# Side-chain changes in a nanobody against a DUF6795 domain

The chemical problem at this site on the DUF6795 domain-containing protein of Marinibactrum halimedae was to complement a surface, formed mostly by β-strands, on which aromatic side chains lay among acidic and basic ones. A binder had to cover nonpolar patches while leaving nearby charges paired or solvated.

Target sequence: MVFKKEEKTYVVTSGMEGFLYQGGEPLVNMKITRRLRWTGVDDFQEQYFYTDEKGFFSLPIHEEVLSMSKIAQFVSNTIVEVEIDGESHMIWYNTKFESELFSEFGGESVGQVVCDINNEEKRYELKSSTVVTVCRWENMPENK

Starting nanobody (VHH): EVQLVESGGGLVQAGGSLRLSCVASGIDIENADLAWYRQPPGNERDWVATIFLSLTKYADSVKGRFTVSRDNAKNTLYLQMNSLEPEDTATYYCWDERKQIWGQGTLVTVSS

Structures and effects on binding were all computed rather than measured, by predicting each complex and scoring its interface. Numbering was sequential along each chain and followed no antibody scheme. Each mutant was made from, and compared with, the best nanobody so far, termed the incumbent.

(1) The change T50N replaced a CDR2 threonine that lay against target Phe97. Predicted affinity was much lower. Asn50 still met Phe97, but the binder shifted, and its framework Arg45 lost a salt bridge to target Asp42. A more polar amide may have suited this aromatic neighbour poorly.

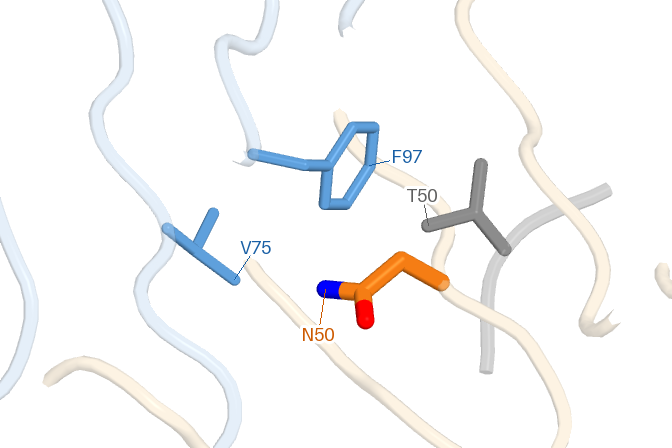
T50N is shown with target Val75 and Phe97 (old side chain gray, new orange, target residues blue). The close-ups each come from a single predicted structure, whose polar contacts are dashed; the text counts only contacts that most of the models share.

(2) This mutant combined T50N, F52I and Q100G. Thr50 had touched target Phe97; Phe52 in CDR2, target Arg123, Glu125, Thr130 and Val132; and Gln100 in CDR3, target Phe44 and Ile79. It was inferior by the score. In a shifted pose, Ile52 retained Arg123 and Thr130, while Asn50 and Gly100 only grazed the target, suggesting a cost from diminished packing.

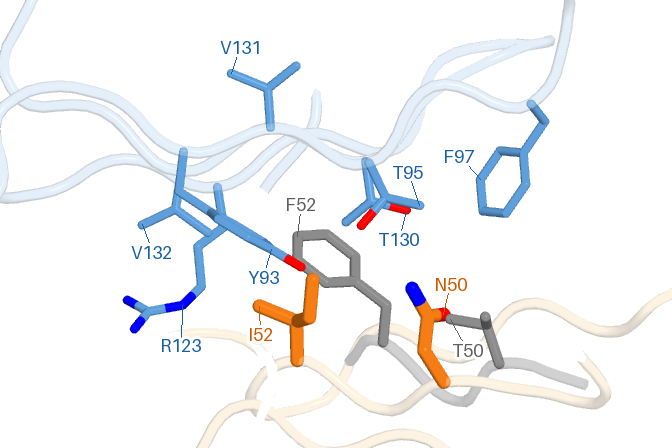
F52I and T50N are shown with target Phe97, Arg123, Thr130 and Val132.

(3) F52S alone removed the ring lying across target Arg123, Glu125, Thr130 and Val132. The calculation favored this mutant, which became the incumbent. Ser52 hydrogen-bonded to Glu125, as did the backbone of binder Leu53. Removing the rigid ring plausibly let CDR2 settle against that strand.

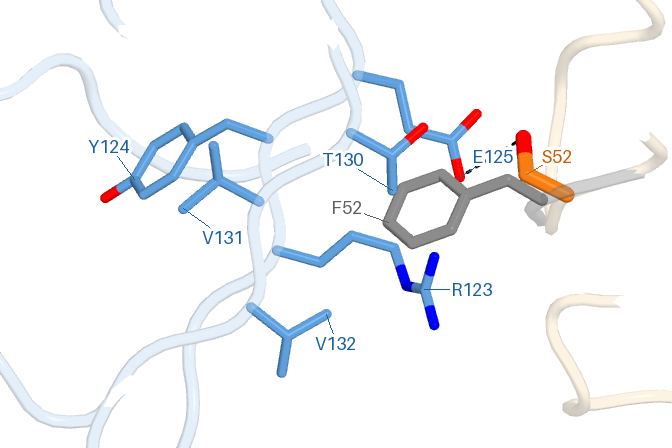
F52S is shown with target Arg123, Glu125, Thr130 and Val132.

(4) D33S, T50E and L53I came together. Asp33 in CDR1 had formed a hydrogen bond to target Tyr93 and a salt bridge to target Arg123; in CDR2, Thr50 had touched target Phe97, and Leu53 target Arg123 and Glu125. A large predicted loss followed. Ser33 hydrogen-bonded to Arg123 and Glu50 to target Thr130, while Ile53 kept the leucine's contacts. Losing the salt bridge or placing a charge beside Phe97 could have been responsible.

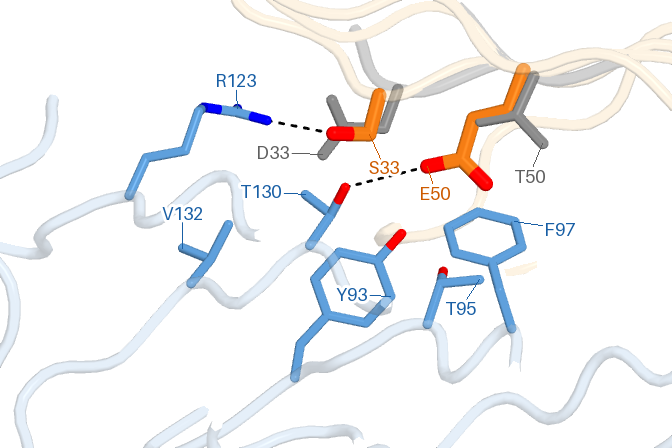
D33S and T50E are shown with target Tyr93, Phe97, Arg123 and Thr130.

(5) D33R reversed the charge of the residue bonded to target Tyr93 and Arg123. It was expected to reduce affinity greatly. The binder could not be placed reliably, so repulsion between Arg33 and target Arg123 remained only a chemical inference.

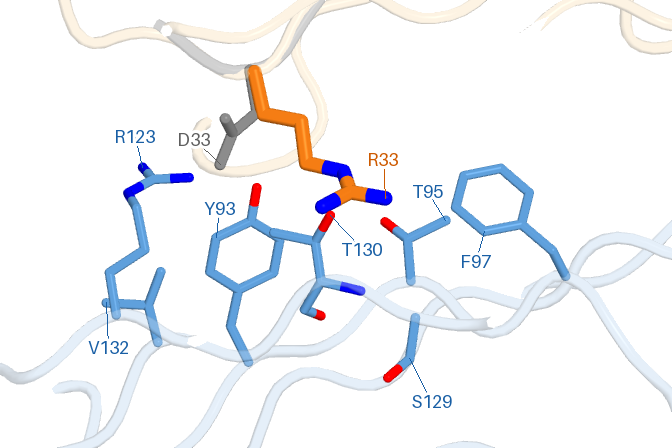
D33R is overlaid on the incumbent's pose, with target Tyr93 and Arg123.

(6) W95L shrank a CDR3 residue resting on target Arg37. Predicted affinity was essentially unchanged, and the incumbent was retained. Leu95 only brushed target Arg37, Phe44 and Asn77, suggesting that the indole's packing contributed little.

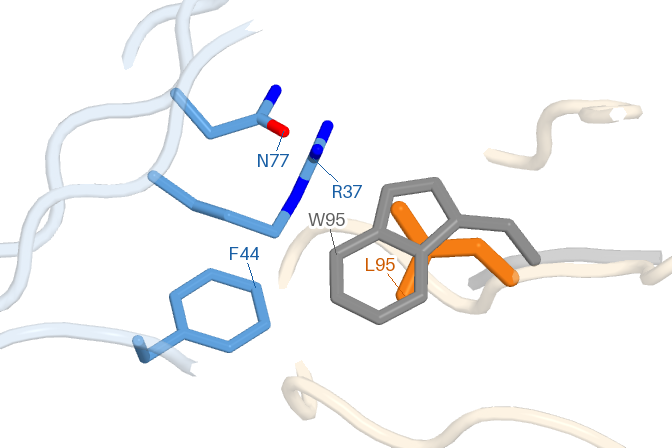
W95L is shown with target Arg37, Phe44 and Asn77.

(7) T50I and L53F, at the contacts with target Phe97 and Arg123, accompanied R98S. Arg98 in CDR3 had lain against target Met90 and Tyr93 and paired with target Glu121. The combination was disfavored by the calculation. The binder adopted another pose, with Ile50 on target Gln73, Val75 and Phe97, Phe53 on target Asn77 and Tyr93, and Ser98 at target Val41 and Asp42. These contacts apparently did not compensate for the original arrangement.

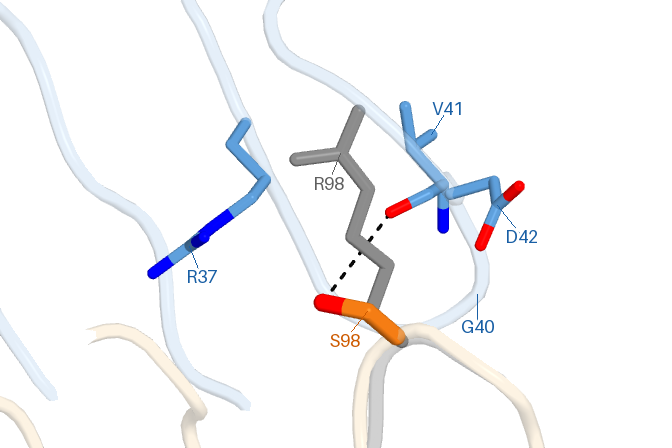
R98S is shown with target Val41 and Asp42, the incumbent overlaid on the mutant's pose.

(8) L53Q altered the leucine that rested on target Arg123 and bonded through its backbone to target Glu125. The mutant was equivalent by the score and was not adopted. Gln53 preserved both interactions, which evidently did not require a hydrophobic side chain.

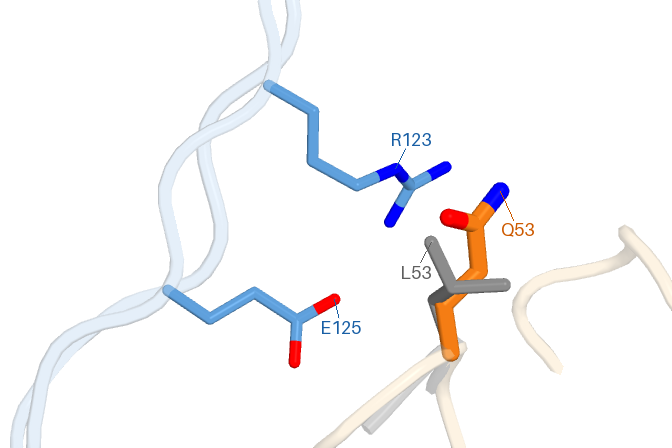
L53Q is shown with target Arg123 and Glu125.

(9) R98F exchanged the arginine contacting target Met90, Tyr93 and Glu121 for an aromatic residue. The predicted loss was large. Phe98 kept only Met90, and binder Asp33 lost its hydrogen bond to Tyr93. Arginine probably suited this position because it offered both a long chain for packing and a charge for Glu121.

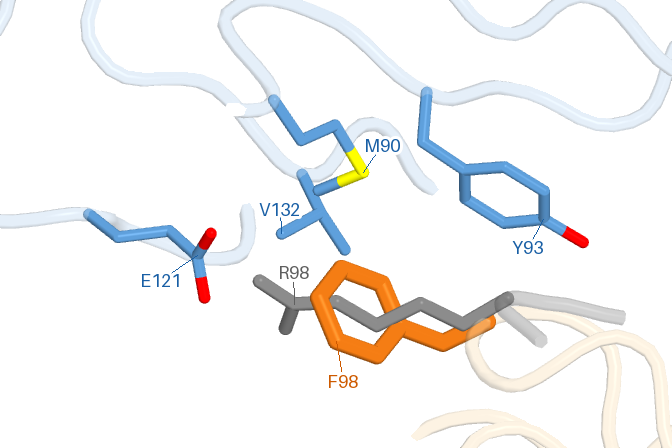
R98F is shown with target Met90, Tyr93 and Glu121.

(10) L53Y, K57A and R98N were combined. Lys57 in CDR2 had touched target Phe97 and hydrogen-bonded to the backbone of target Lys127; Leu53 had adjoined target Arg123, and Arg98 had paired with target Glu121. Predicted affinity was far lower. The binder docked differently, with Tyr53 on target Asn77 and Tyr93, Ala57 still on Phe97, and Asn98 loosely near target Gly40. Loss of Arg98 was a likely contributor, given mutant 9.

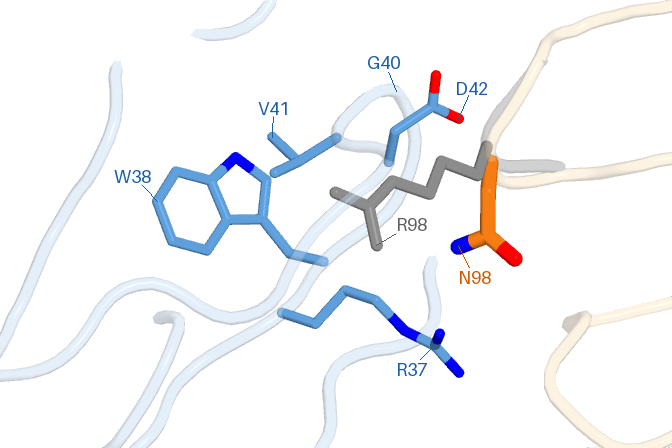
R98N is shown with target Arg37, Gly40 and Asp42, the incumbent overlaid on the mutant's pose.

(11) L53D, R98W and Q100E affected, respectively, contacts with target Arg123 and Glu125; Met90, Tyr93 and Glu121; and Arg35, Phe44 and Ile79. The calculation strongly disfavored the mutant. No dependable pose emerged. Removing the partner of Glu121 while adding two acids may have upset charge complementarity.

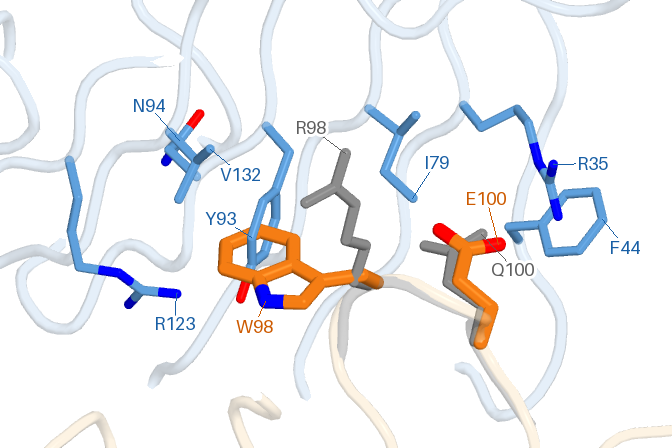
R98W and Q100E are overlaid on the incumbent's pose, with target Arg35, Phe44, Ile79 and Tyr93.

(12) N31D and D33E in CDR1 were joined by S54G in CDR2. Asn31 had grazed target Arg123, Asp33 had engaged target Tyr93 and Arg123, and Ser54 had bonded to target Glu125 through backbone and side chain. Predicted affinity was lower. Asp31 gained a backbone hydrogen bond to Arg123, Glu33 kept the salt bridge but left Tyr93, and Gly54 kept only the backbone bond. Either lost interaction might have mattered.

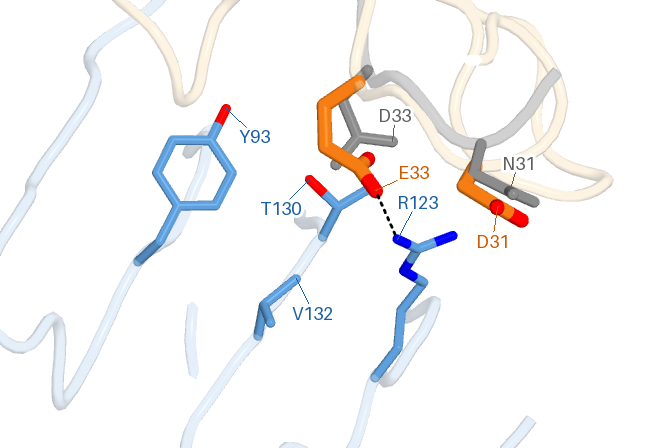
D33E and N31D are shown with target Tyr93 and Arg123.

(13) K99H changed a CDR3 residue without persistent target contact. The mutant was inferior by the score. His99 likewise found no partner, and binder Asn31 and Ser52 even gained hydrogen bonds, so the contacts did not explain the result.

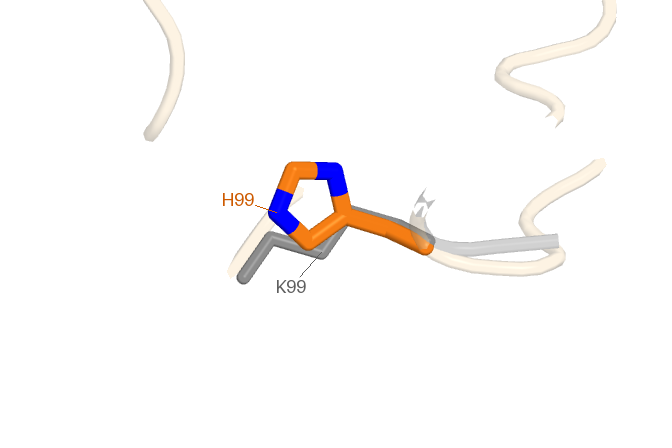
K99H is shown with no target residue near enough to draw.

(14) E30S, L53R and E97I spanned the three CDRs. Glu30 had made no lasting contact, Leu53 had adjoined target Arg123 and Glu125, and Glu97 had hydrogen-bonded to target Thr95. The set was expected to enhance affinity and was carried forward in the new incumbent. Ile97 lay against target Tyr93, Ser30 remained free, and Arg53 kept the leucine's contacts despite the like charge of Arg123. Nonpolar packing on Tyr93 was a plausible cause, although no change was isolated.

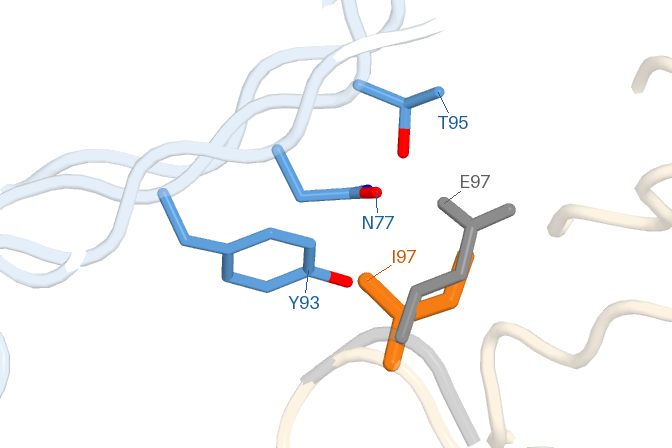
E97I is shown with target Asn77, Tyr93 and Thr95.

(15) R53L, S54P and L55P altered consecutive CDR2 residues, each with a backbone hydrogen bond to target Glu125. A predicted loss resulted. Leu53 kept its bond, but both prolines disengaged, and binder Lys57 paired with Glu125. Proline lacks an amide hydrogen and restricts the backbone, which probably disrupted the loop's fit to the strand.

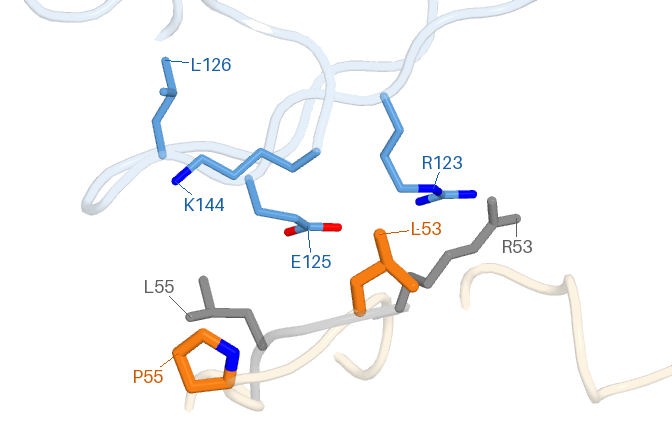
R53L and L55P are shown with target Arg123, Glu125 and Leu126.

(16) D33W replaced the aspartate bonded to target Tyr93 and Arg123. It was expected to reduce affinity. Trp33 spread over target Tyr93, Asn94 and Thr130 through Val132, but the salt bridge disappeared, as did the backbone bonds from binder Arg53 and Ser54 to target Glu125. Broader packing apparently could not repay these polar losses.

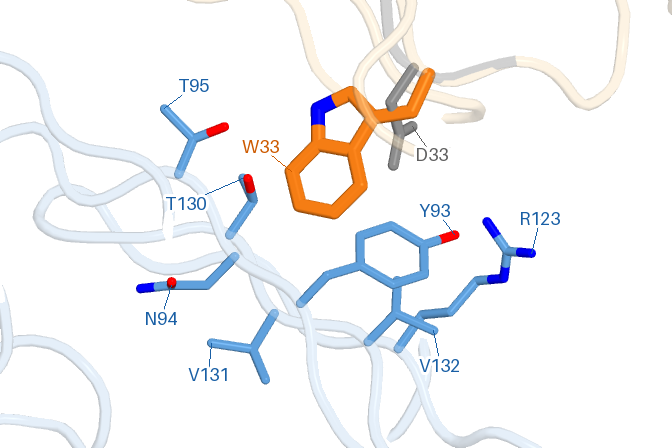
D33W is shown with target Tyr93, Asn94, Arg123 and Val132.

(17) S52R, R53K and L55E changed CDR2 residues that all hydrogen-bonded to target Glu125. Predicted affinity was about the same, and the incumbent stayed. Arg52 formed a salt bridge with Glu125 and hydrogen bonds to target Thr130 and the Leu126 backbone. Lys53 behaved like the arginine, whereas Glu55 scarcely reached Glu125. Gains at position 52 may have offset losses at 55.

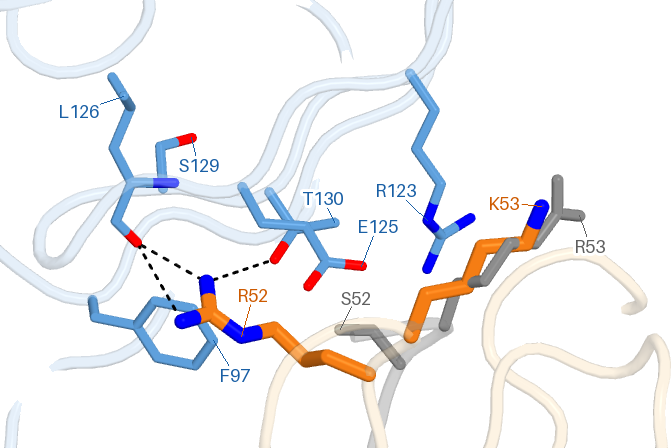
S52R and R53K are shown with target Arg123, Glu125, Leu126 and Thr130.

(18) S52G removed the hydroxyl bonded to target Glu125. The calculation showed no clear preference, and serine was kept. Gly52 made only marginal contact with Glu125, implying that the predicted gain from F52S owed more to removing phenylalanine than to the serine's hydrogen bond.

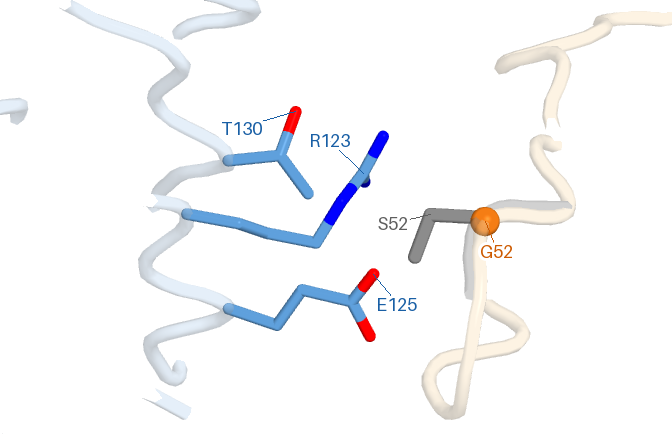
S52G is shown with target Arg123, Glu125 and Thr130.

The best design overall was mutant 14, which carried E30S, F52S, L53R and E97I. Its predicted affinity was higher than that of the starting nanobody, and its interface was modelled with confidence.

Final sequence: EVQLVESGGGLVQAGGSLRLSCVASGIDISNADLAWYRQPPGNERDWVATISRSLTKYADSVKGRFTVSRDNAKNTLYLQMNSLEPEDTATYYCWDIRKQIWGQGTLVTVSS

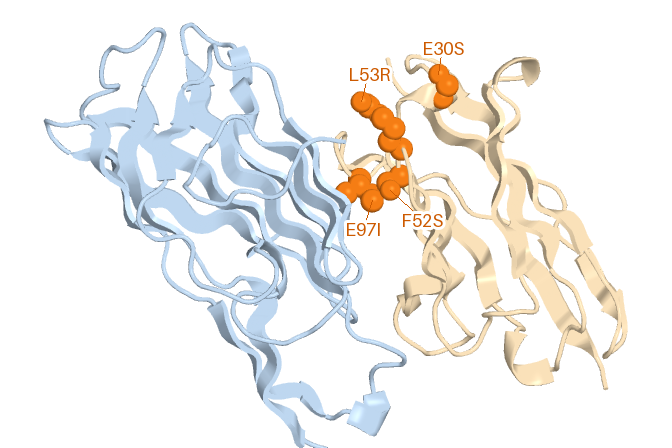
The final complex is shown with the target pale blue, the binder pale orange, and side chains differing from the start as orange spheres.

Overall, the predictions favored a binder that paired the charges around target Tyr93. Binder Asp33 supplied a short acid for target Arg123, and binder Arg98 a long base for target Glu121, while both also touched Tyr93. Every mutant altering either was disfavored. In CDR2, the predictions favored threonine at position 50 beside target Phe97, and a backbone at positions 53 to 55 able to hydrogen-bond to target Glu125. Serine or glycine was preferred to phenylalanine at 52, where flexible arginine was also tolerated in combination. Position 53 accommodated leucine, glutamine or, alongside other changes, a basic residue.

Nonpolar isoleucine at binder position 97 belonged to a favored combination, and Lys99 was preferred to histidine for unclear reasons. Framework Tyr37, Arg45 and Trp47 completed the modelled interface at target Arg37, Asp42 and Phe97, respectively, but were never varied. The calculations argued against asparagine at 50, against combinations placing aromatic residues at 53 or prolines at 54 and 55, and against trading either salt bridge at 33 or 98 for hydrophobic bulk.